# Helix and Tail: Recognition of a Tetratricopeptide Repeat Protein by a Designed Minibinder

The target is a tetratricopeptide repeat protein from Nitrospinaceae, shown here as a sequence that may be a single domain of it.

Target sequence: MALVEKKDLDSALEILLPVSKVETRNPKILIAICKVYTKKGFFTAATGYCEKALNLNADNYEAMNRLAWLYAKKSVNLQKALELSSKTLEAFPNRPEFIDTLSEIFYVQGETEKAVEKIQEAIKLMPNNAYYKQQLWKFKNIKPKSPA

Starting binder sequence, 93 residues: SSSLSSLSPNAQAAAAYRDELLRENGGTLVSLQEELDEDEDEDEDEDEEDDEDDDFATLLAKYRAAKSKKRRKRLLKRMFILMFQEYDLFPNQ

Modelled complex:
């Protein structure tokens, strides 16, 4: 992650956080904040904002996916993560980011073969995306952390 | 791990080295990771044994001193595992 990207993320928060205090019921602002905190690695803060966004609009698939991904990264609420991820894929079965989230959930659950099969679907859809190939390498070479 | 001031020296060293590798490899580590992945055969030698408990700074020092290509590959793979798993240095988009 480049130093320029880190400054861009801080600048985004300087704008988004005050706006969120004025537009308290705008799920797009909350999702944007969740995304910035996710990229900064502040997963607990990101989770709170994505939960709020989903409470305001229960059919927000971006919020569903990010929340499922955050639960997987924190290794908490994995049944809920699977439920949210399944809803996103029912609606949009060929979105690589949604497929990636399901693959991460399988990986965290210790279902490595399922995780590998899923991320290979994302790679097939976007063969030049380095991130999905990085995920495949992680799934094959690194044991998941302890499940709850 | 949250703020930079709360990062351990090992997490800071891992982040700095990840950034160095990214610069050297054009913004992605995929080619390097694939190179580490080809055969998984680790029965090389002799002086490496138990790196599983080494912290990142120790692994990096061993990696820079290592002469064997197989030992360097094993050490680098261990360093990637710490970067991914312990320090979470490669988050999703």

Nothing described here has been put to an experimental test: the structures and the effects of the edits alike are computed predictions.

## The helix 4 face and its neighbors

With p.Asp37Asn + p.Phe84Val + p.Asp88Glu in place, the target was predicted to be engaged worse than by the parent sequence, here the starting binder. In that parent, binder Asp37 on helix 2 packed against target Trp137 and hydrogen-bonded to Asn141. Phe84 on helix 4 lay against Gln134, Trp137, Lys138 and Ile142, and Asp88, in the loop beyond, packed on Phe43 and formed a salt bridge with Lys73. The edited binder could not be placed reliably, so its new contacts cannot be read. Valine's smaller, non-aromatic side chain may have covered the Trp137 surface less well, but the three edits were not separated. The parent was kept.

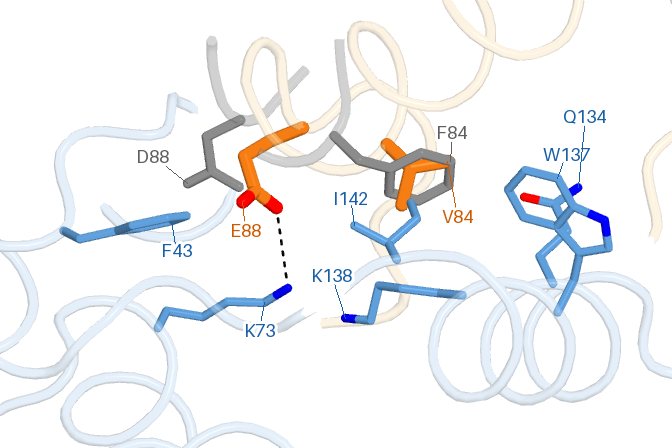
Binder edits p.Phe84Val and p.Asp88Glu near target residues Phe43, Lys73, Gln134, Trp137, Lys138 and Ile142, with the old side chains in gray, the new ones in orange and the target's residues in blue. Only one of the repeated predictions is pictured each time, with dashes for its possible hydrogen bonds; a bond that most other predictions lack is treated as absent in the text.

It is p.Phe84Tyr, a single edit to the same starting binder, whose consequences come next: predicted binding improved. Tyr84 still packed on target Trp137, Lys138 and Ile142, while the contact with Gln134 was no longer present. The gain therefore did not come from a longer list of neighbors. Tyrosine keeps the aromatic ring and adds a polar hydroxyl, which probably suits a surface where greasy and charged groups lie side by side. Tyr84 was carried forward into the new parent sequence.

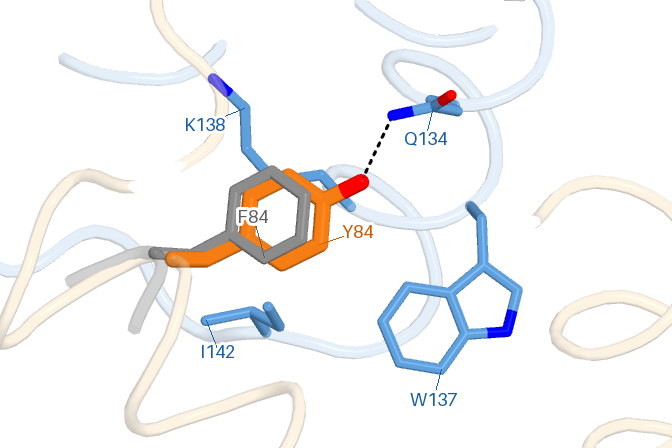
Binder edit p.Phe84Tyr beside target residues Gln134, Trp137, Lys138 and Ile142.

The next design combined p.Gln33Phe + p.Glu34Asp + p.Tyr84Trp, and its predicted effect on binding was strongly unfavorable. In the parent, Gln33 on helix 2 packed on target Trp137 and hydrogen-bonded to it through its own backbone. Glu34 made only marginal contact with Lys133 and Trp137, and Tyr84 held the position just described. No dependable arrangement emerged for the edited complex. Two of the edits introduced larger aromatic side chains near Trp137, and crowding is a possible cause, though the result cannot be assigned to any one of the three. Tyr84 and its neighbors stayed as they were.

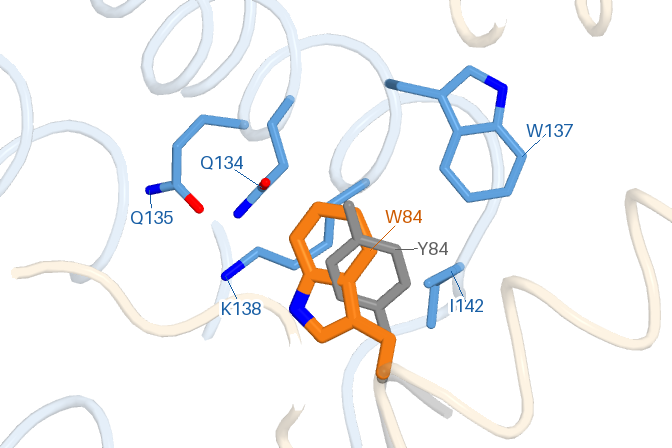
Binder edit p.Tyr84Trp near target residues Gln134, Gln135, Trp137, Lys138 and Ile142.

As a variant of the parent sequence, p.Tyr84Arg + p.Gln85Ile was predicted to be a far weaker binder of the target. Tyr84 had packed on target Trp137, Lys138 and Ile142. Its neighbor Gln85 had packed on Ile142, hydrogen-bonded through its side chain to the backbone of Lys143, and used its own backbone to reach Lys145. The new complex was too uncertain to show what replaced these contacts. Arginine would bring a positive charge close to Lys138, a likely source of repulsion, but the share owed to isoleucine is unknown. Neither edit was retained.

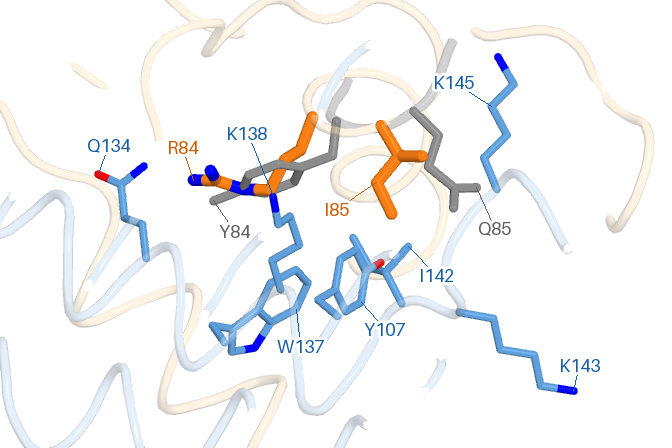
Binder edits p.Tyr84Arg and p.Gln85Ile, laid onto the earlier design's pose, near target residues Tyr107, Gln134, Trp137, Lys138, Ile142, Lys143 and Lys145.

## The C-terminal tail and helix 2

With p.Glu86Ala + p.Gln93Gly in place, the target was predicted to be engaged far worse than by the parent sequence. Yet the parent's contacts at these positions were slender: Glu86, on helix 4, was only just within reach of target Lys145, and Gln93, the binder's last residue, only just within reach of Arg66. The edited complex again had no trustworthy placement. Such minor contacts do not explain so large a loss, and the two edits were not tested apart. The parent sequence remained unchanged.

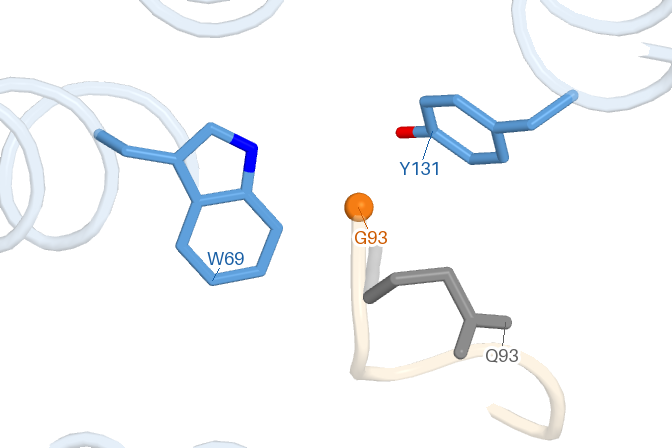
Binder edit p.Gln93Gly, laid onto the earlier design's pose, near target residues Trp69 and Tyr131.

It is p.Val30Ile + p.Lys77Arg + p.Pro91Lys whose consequences are reported here: predicted binding worsened. Val30 on helix 2 had packed on target Ala130 and Lys133. Lys77 on helix 4 had packed on Trp137 and Asn141 and hydrogen-bonded to Asn141, while Pro91 in the tail had grazed Tyr131. The model settled on no reliable position for the edited binder. Isoleucine is slightly larger than valine and may have fitted less comfortably beside Ala130, but the other two edits could equally be responsible. All three were set aside.

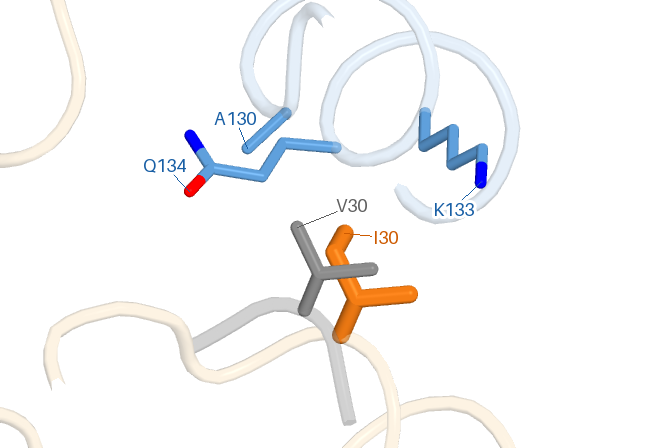
Binder edit p.Val30Ile near target residues Ala130, Lys133 and Gln134.

For p.Gln85Asn + p.Asn92Thr, the predicted effect on binding was essentially nil. Asn85 kept the side-chain hydrogen bond to the backbone of target Lys143 and the backbone hydrogen bond to Lys145; it packed on Lys145 in place of Ile142. In the tail, Asn92 had packed on Trp69 and Tyr131, and Thr92 did the same while also hydrogen-bonding to both. Both replacements remained polar, which probably helped the main interactions survive. With no clear advantage, the pair was not carried forward.

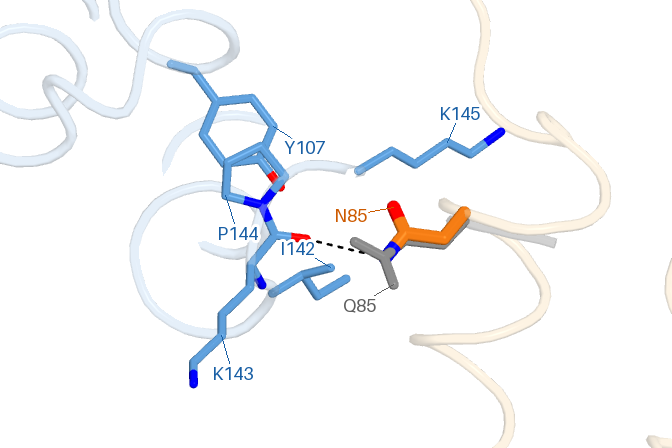
Binder edit p.Gln85Asn near target residues Tyr107, Ile142, Lys143, Pro144 and Lys145.

As a variant of the parent sequence, p.Val30Phe was predicted to be a weaker binder of the target. This edit stood alone, so the loss belongs to position 30. Valine had rested against target Ala130 and Lys133; with phenylalanine, the complex could no longer be positioned with assurance. The likeliest reason is size, since the ring needs considerably more room than valine's short side chain. Val30 was kept.

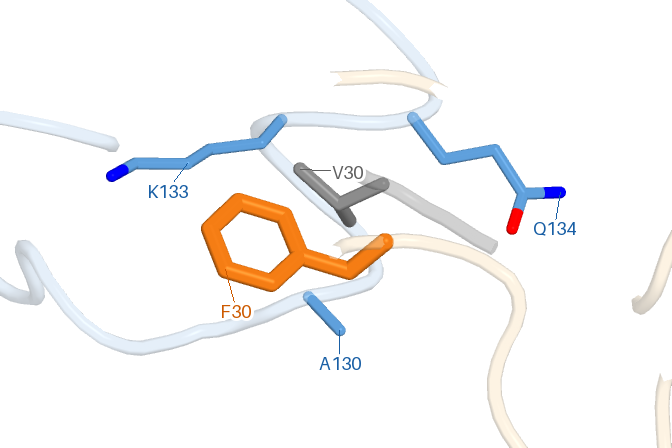
Binder edit p.Val30Phe near target residues Ala130, Lys133 and Gln134.

With p.Ser5Gln + p.Gln33Met in place, the target was predicted to be engaged better than by the parent sequence. Ser5, in the binder's N-terminal loop, had made no lasting contact, whereas Gln5 packed on target Gly41 and Phe42. At position 33 the backbone hydrogen bond to Trp137 persisted, and methionine packed on both Gln134 and Trp137, where glutamine had packed on Trp137 alone. Methionine's nonpolar side chain may suit the face of Trp137, although the two edits were never separated. Both passed into the new parent sequence.

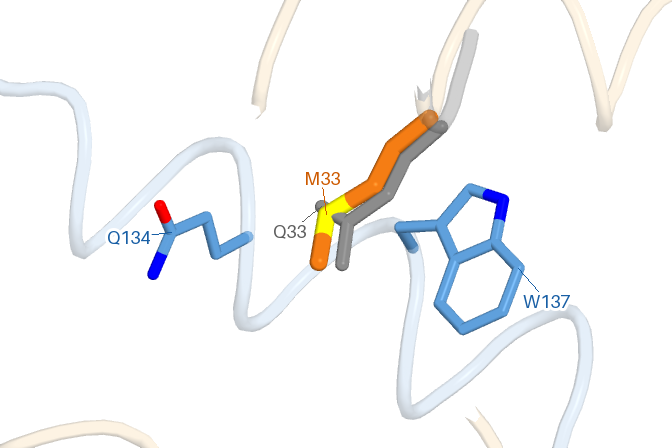
Binder edit p.Gln33Met near target residues Gln134 and Trp137.

## Positions away from the contact surface

It is p.Glu49Asp whose consequences are reported here: predicted binding held. Residue 49, in the binder's long acidic loop, touched nothing on the target before or after the edit. Aspartate keeps the negative charge on a shorter side chain, so a neutral result is unsurprising. The parent sequence kept Glu49.

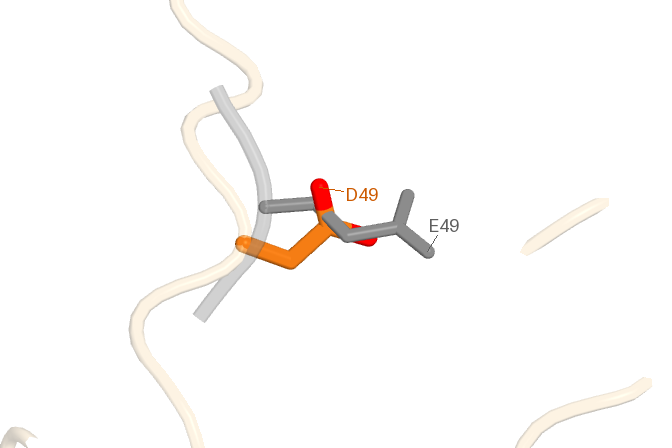
Binder edit p.Glu49Asp, with no target residue close enough to be drawn.

The design p.Ala15Val + p.Tyr17Arg + p.Phe56Glu followed, and its predicted effect on binding was strongly favorable. None of the three positions, two on helix 1 and one on helix 3, touched the target in either version. Instead, the binder's pose shifted. Glu34 gained a salt bridge with target Lys133, and Ile81 on helix 4 came to pack on Trp137 and Asn141. In exchange, Met33 lost its packing on Gln134, and Lys77 its packing on Trp137 and Asn141. These rearrangements accompanied the gain, but the contacts do not show how such distant edits produced it, or which of them mattered. All three were carried forward.

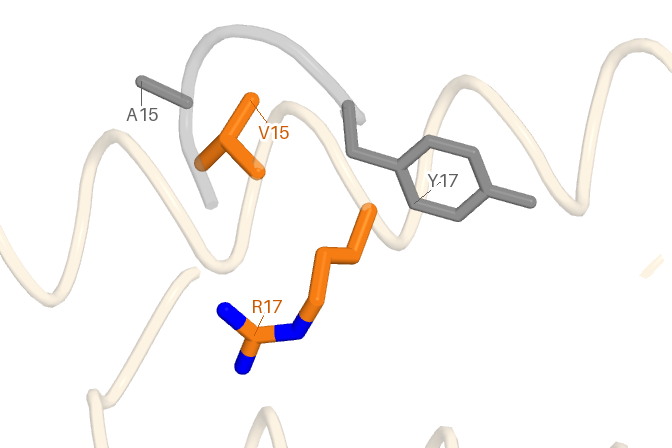
Binder edits p.Ala15Val and p.Tyr17Arg, with no target residue close enough to be drawn.

## The tail pocket and the charged edge of helix 2

As a variant of the parent sequence, p.Lys77Thr + p.Gln93Thr was predicted to be a far weaker binder of the target. Lys77 had hydrogen-bonded to target Asn141. Gln93 was by now deeply involved: it packed on Trp69, hydrogen-bonded to Asn65, Asp100, Thr101 and the backbone of Glu97, and used its own backbone to reach Lys39. No confident structure was obtained for the edited complex. Threonine is shorter than either residue it replaced and probably could not span the same distances. The parent sequence kept Lys77 and Gln93.

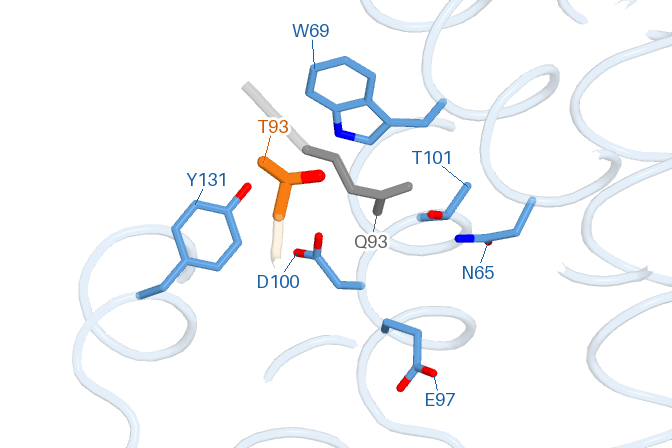
Binder edit p.Gln93Thr near target residues Asn65, Trp69, Glu97, Asp100, Thr101 and Tyr131.

With p.Met33Lys + p.Glu34Leu in place, the target was predicted to be engaged far worse than by the parent sequence. This time the new contacts could be read. Lys33 made none, losing both the packing on target Trp137 and the backbone hydrogen bond to it. Leu34 packed on Trp137 but gave up the salt bridge with Lys133. Nearby, Val30 lost Ala130, and Asp37 lost its hydrogen bonds to Trp137 and Asn141; new packing by Leu29 on Trp137 and by Gln85 on Lys143 did not compensate. Exchanging an acidic residue for a greasy one opposite a lysine was probably costly, though the effect of Lys33 cannot be separated from it. Met33 and Glu34 stayed.

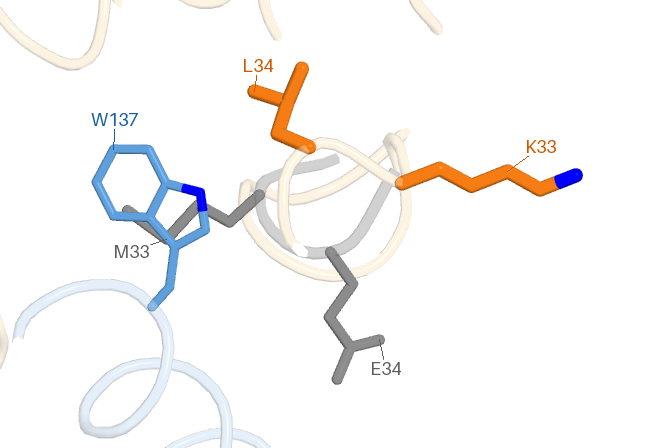
Binder edits p.Met33Lys and p.Glu34Leu near target residue Trp137, with the old binder laid onto the new pose.

It is p.Gln93Arg, on its own, whose consequences are reported here: predicted binding worsened. Arg93 packed on target Trp69 and Tyr131 and made a backbone hydrogen bond to Arg66, but the links to Lys39, Asn65, Glu97, Asp100 and Thr101 disappeared. Farther away, Met33 lost its backbone hydrogen bond to Trp137 and Asp37 its hydrogen bonds to Trp137 and Asn141, while Gln85 gained packing on Lys143. Acidic neighbors might seem to invite arginine, yet its larger, charged side chain apparently could not stand in for neutral glutamine. Gln93 was retained.

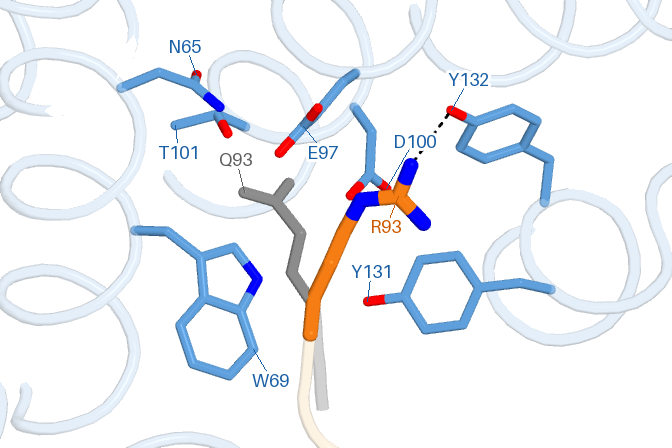
Binder edit p.Gln93Arg near target residues Asn65, Trp69, Glu97, Asp100, Thr101, Tyr131 and Tyr132.

For p.Glu34Pro + p.Asp88Asn + p.Phe90Trp, the predicted effect on binding was strongly unfavorable. In the parent, Glu34 and Asp88 formed salt bridges with target Lys133 and Lys73, and Phe90 in the tail packed on Trp137, Lys138 and Ile142. The edited binder had no well-defined position on the target. Proline and asparagine both remove a negative charge that had faced a lysine, a plausible cause of the loss, but the contribution of Trp90 remains unresolved. None of the three was adopted.

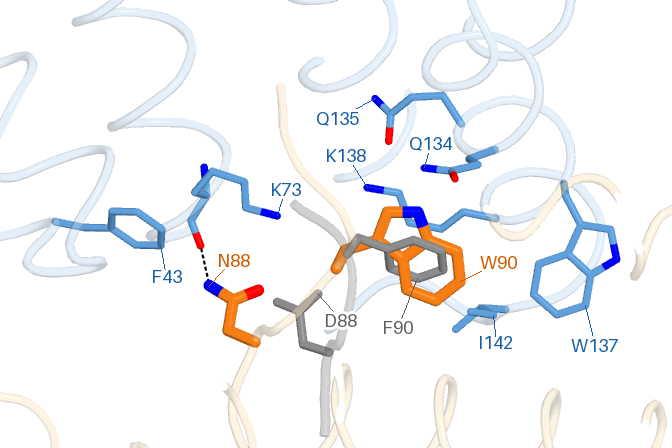
Binder edits p.Phe90Trp and p.Asp88Asn near target residues Phe43, Lys73, Gln134, Gln135, Trp137, Lys138 and Ile142.

As a variant of the parent sequence, p.Leu29Gln + p.Val30Ile was predicted to be a far weaker binder of the target. Residue 29 stayed at the margin of target Gln134 whichever side chain it carried. Val30 had packed on Ala130, Lys133 and Gln134; Ile30 kept the last two but lost Ala130. On helix 4, Phe80 and Tyr84 both lost their packing on Trp137, and Gln85 gained packing on Ile142. The loss of two aromatic contacts with Trp137 fits the poor result, though which edit caused it is unclear. The parent sequence stood.

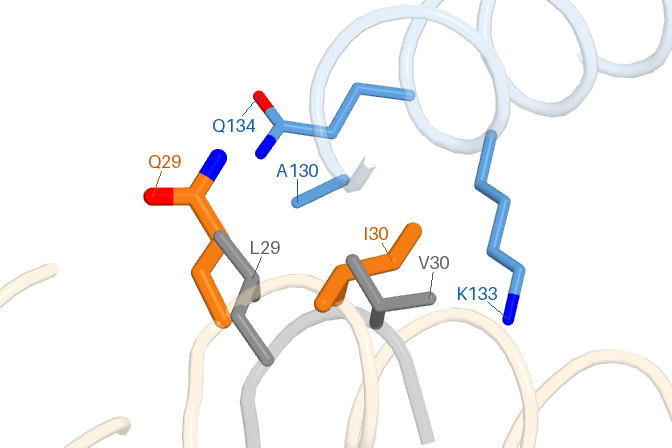
Binder edits p.Val30Ile and p.Leu29Gln near target residues Ala130, Lys133 and Gln134.

## The assembled interface

The best design overall was therefore the parent that carried p.Ser5Gln, p.Ala15Val, p.Tyr17Arg, p.Gln33Met, p.Phe56Glu and p.Phe84Tyr. It was predicted to bind far better than the starting binder.

Final binder sequence: SSSLQSLSPNAQAAVARRDELLRENGGTLVSLMEELDEDEDEDEDEDEEDDEDDDEATLLAKYRAAKSKKRRKRLLKRMFILMYQEYDLFPNQ

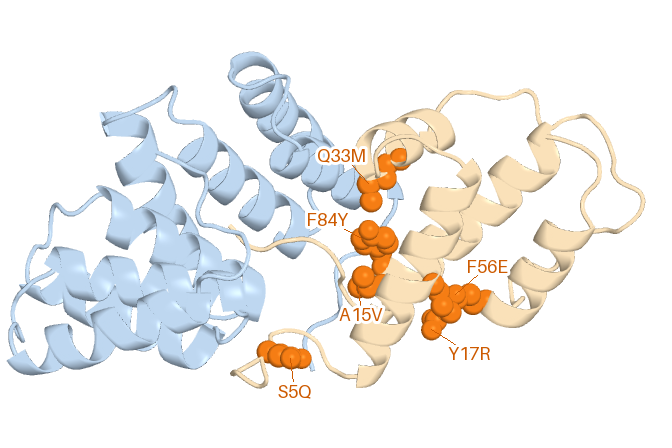
The whole final complex, with the target in pale blue, the binder in pale orange and the side chains that differ from the starting binder as orange spheres.

## What this target wants from a binder

The predictions favor a binder that surrounds target Trp137 with nonpolar and aromatic side chains. In the final design, Met33, Phe80, Ile81, Tyr84 and Phe90 all packed there. Position 84 favored tyrosine over phenylalanine in a direct comparison; valine, tryptophan and arginine appeared only in losing combinations, so the case against each is weaker. Methionine at 33 arrived in a successful pair, while phenylalanine and lysine there belonged to unsuccessful groups.

Beside Ala130 and Lys133, position 30 favored compact valine. Phenylalanine was worse on its own, and isoleucine is doubtful, having appeared in two losing combinations.

Around this core, the target's lysines call for acidic partners: Glu34 for Lys133, Asp37 for Lys140 and Asp88 for Lys73. Designs that removed these charges fared worse, but always with other edits present. Lys77, a hydrogen-bonding partner of Asn141, was likewise replaced only in losing combinations. Position 85 should probably stay polar to reach the backbone of Lys143: asparagine was tolerated alongside Thr92, whereas isoleucine belonged to a losing pair.

At the tail, Gln93 is best left alone. Arginine was worse by itself, and glycine and threonine each featured in much weaker pairs. What the position needs is a neutral, polar side chain long enough to meet Asn65, Glu97, Asp100 and Thr101.

Finally, residues that never touch the target still deserve attention. Position 49 was indifferent to a conservative edit, but the trio at 15, 17 and 56 brought a large predicted gain that its contacts cannot explain. The things to avoid are bulk at position 30, loss of acidic groups opposite lysines, and any casual replacement of the final glutamine.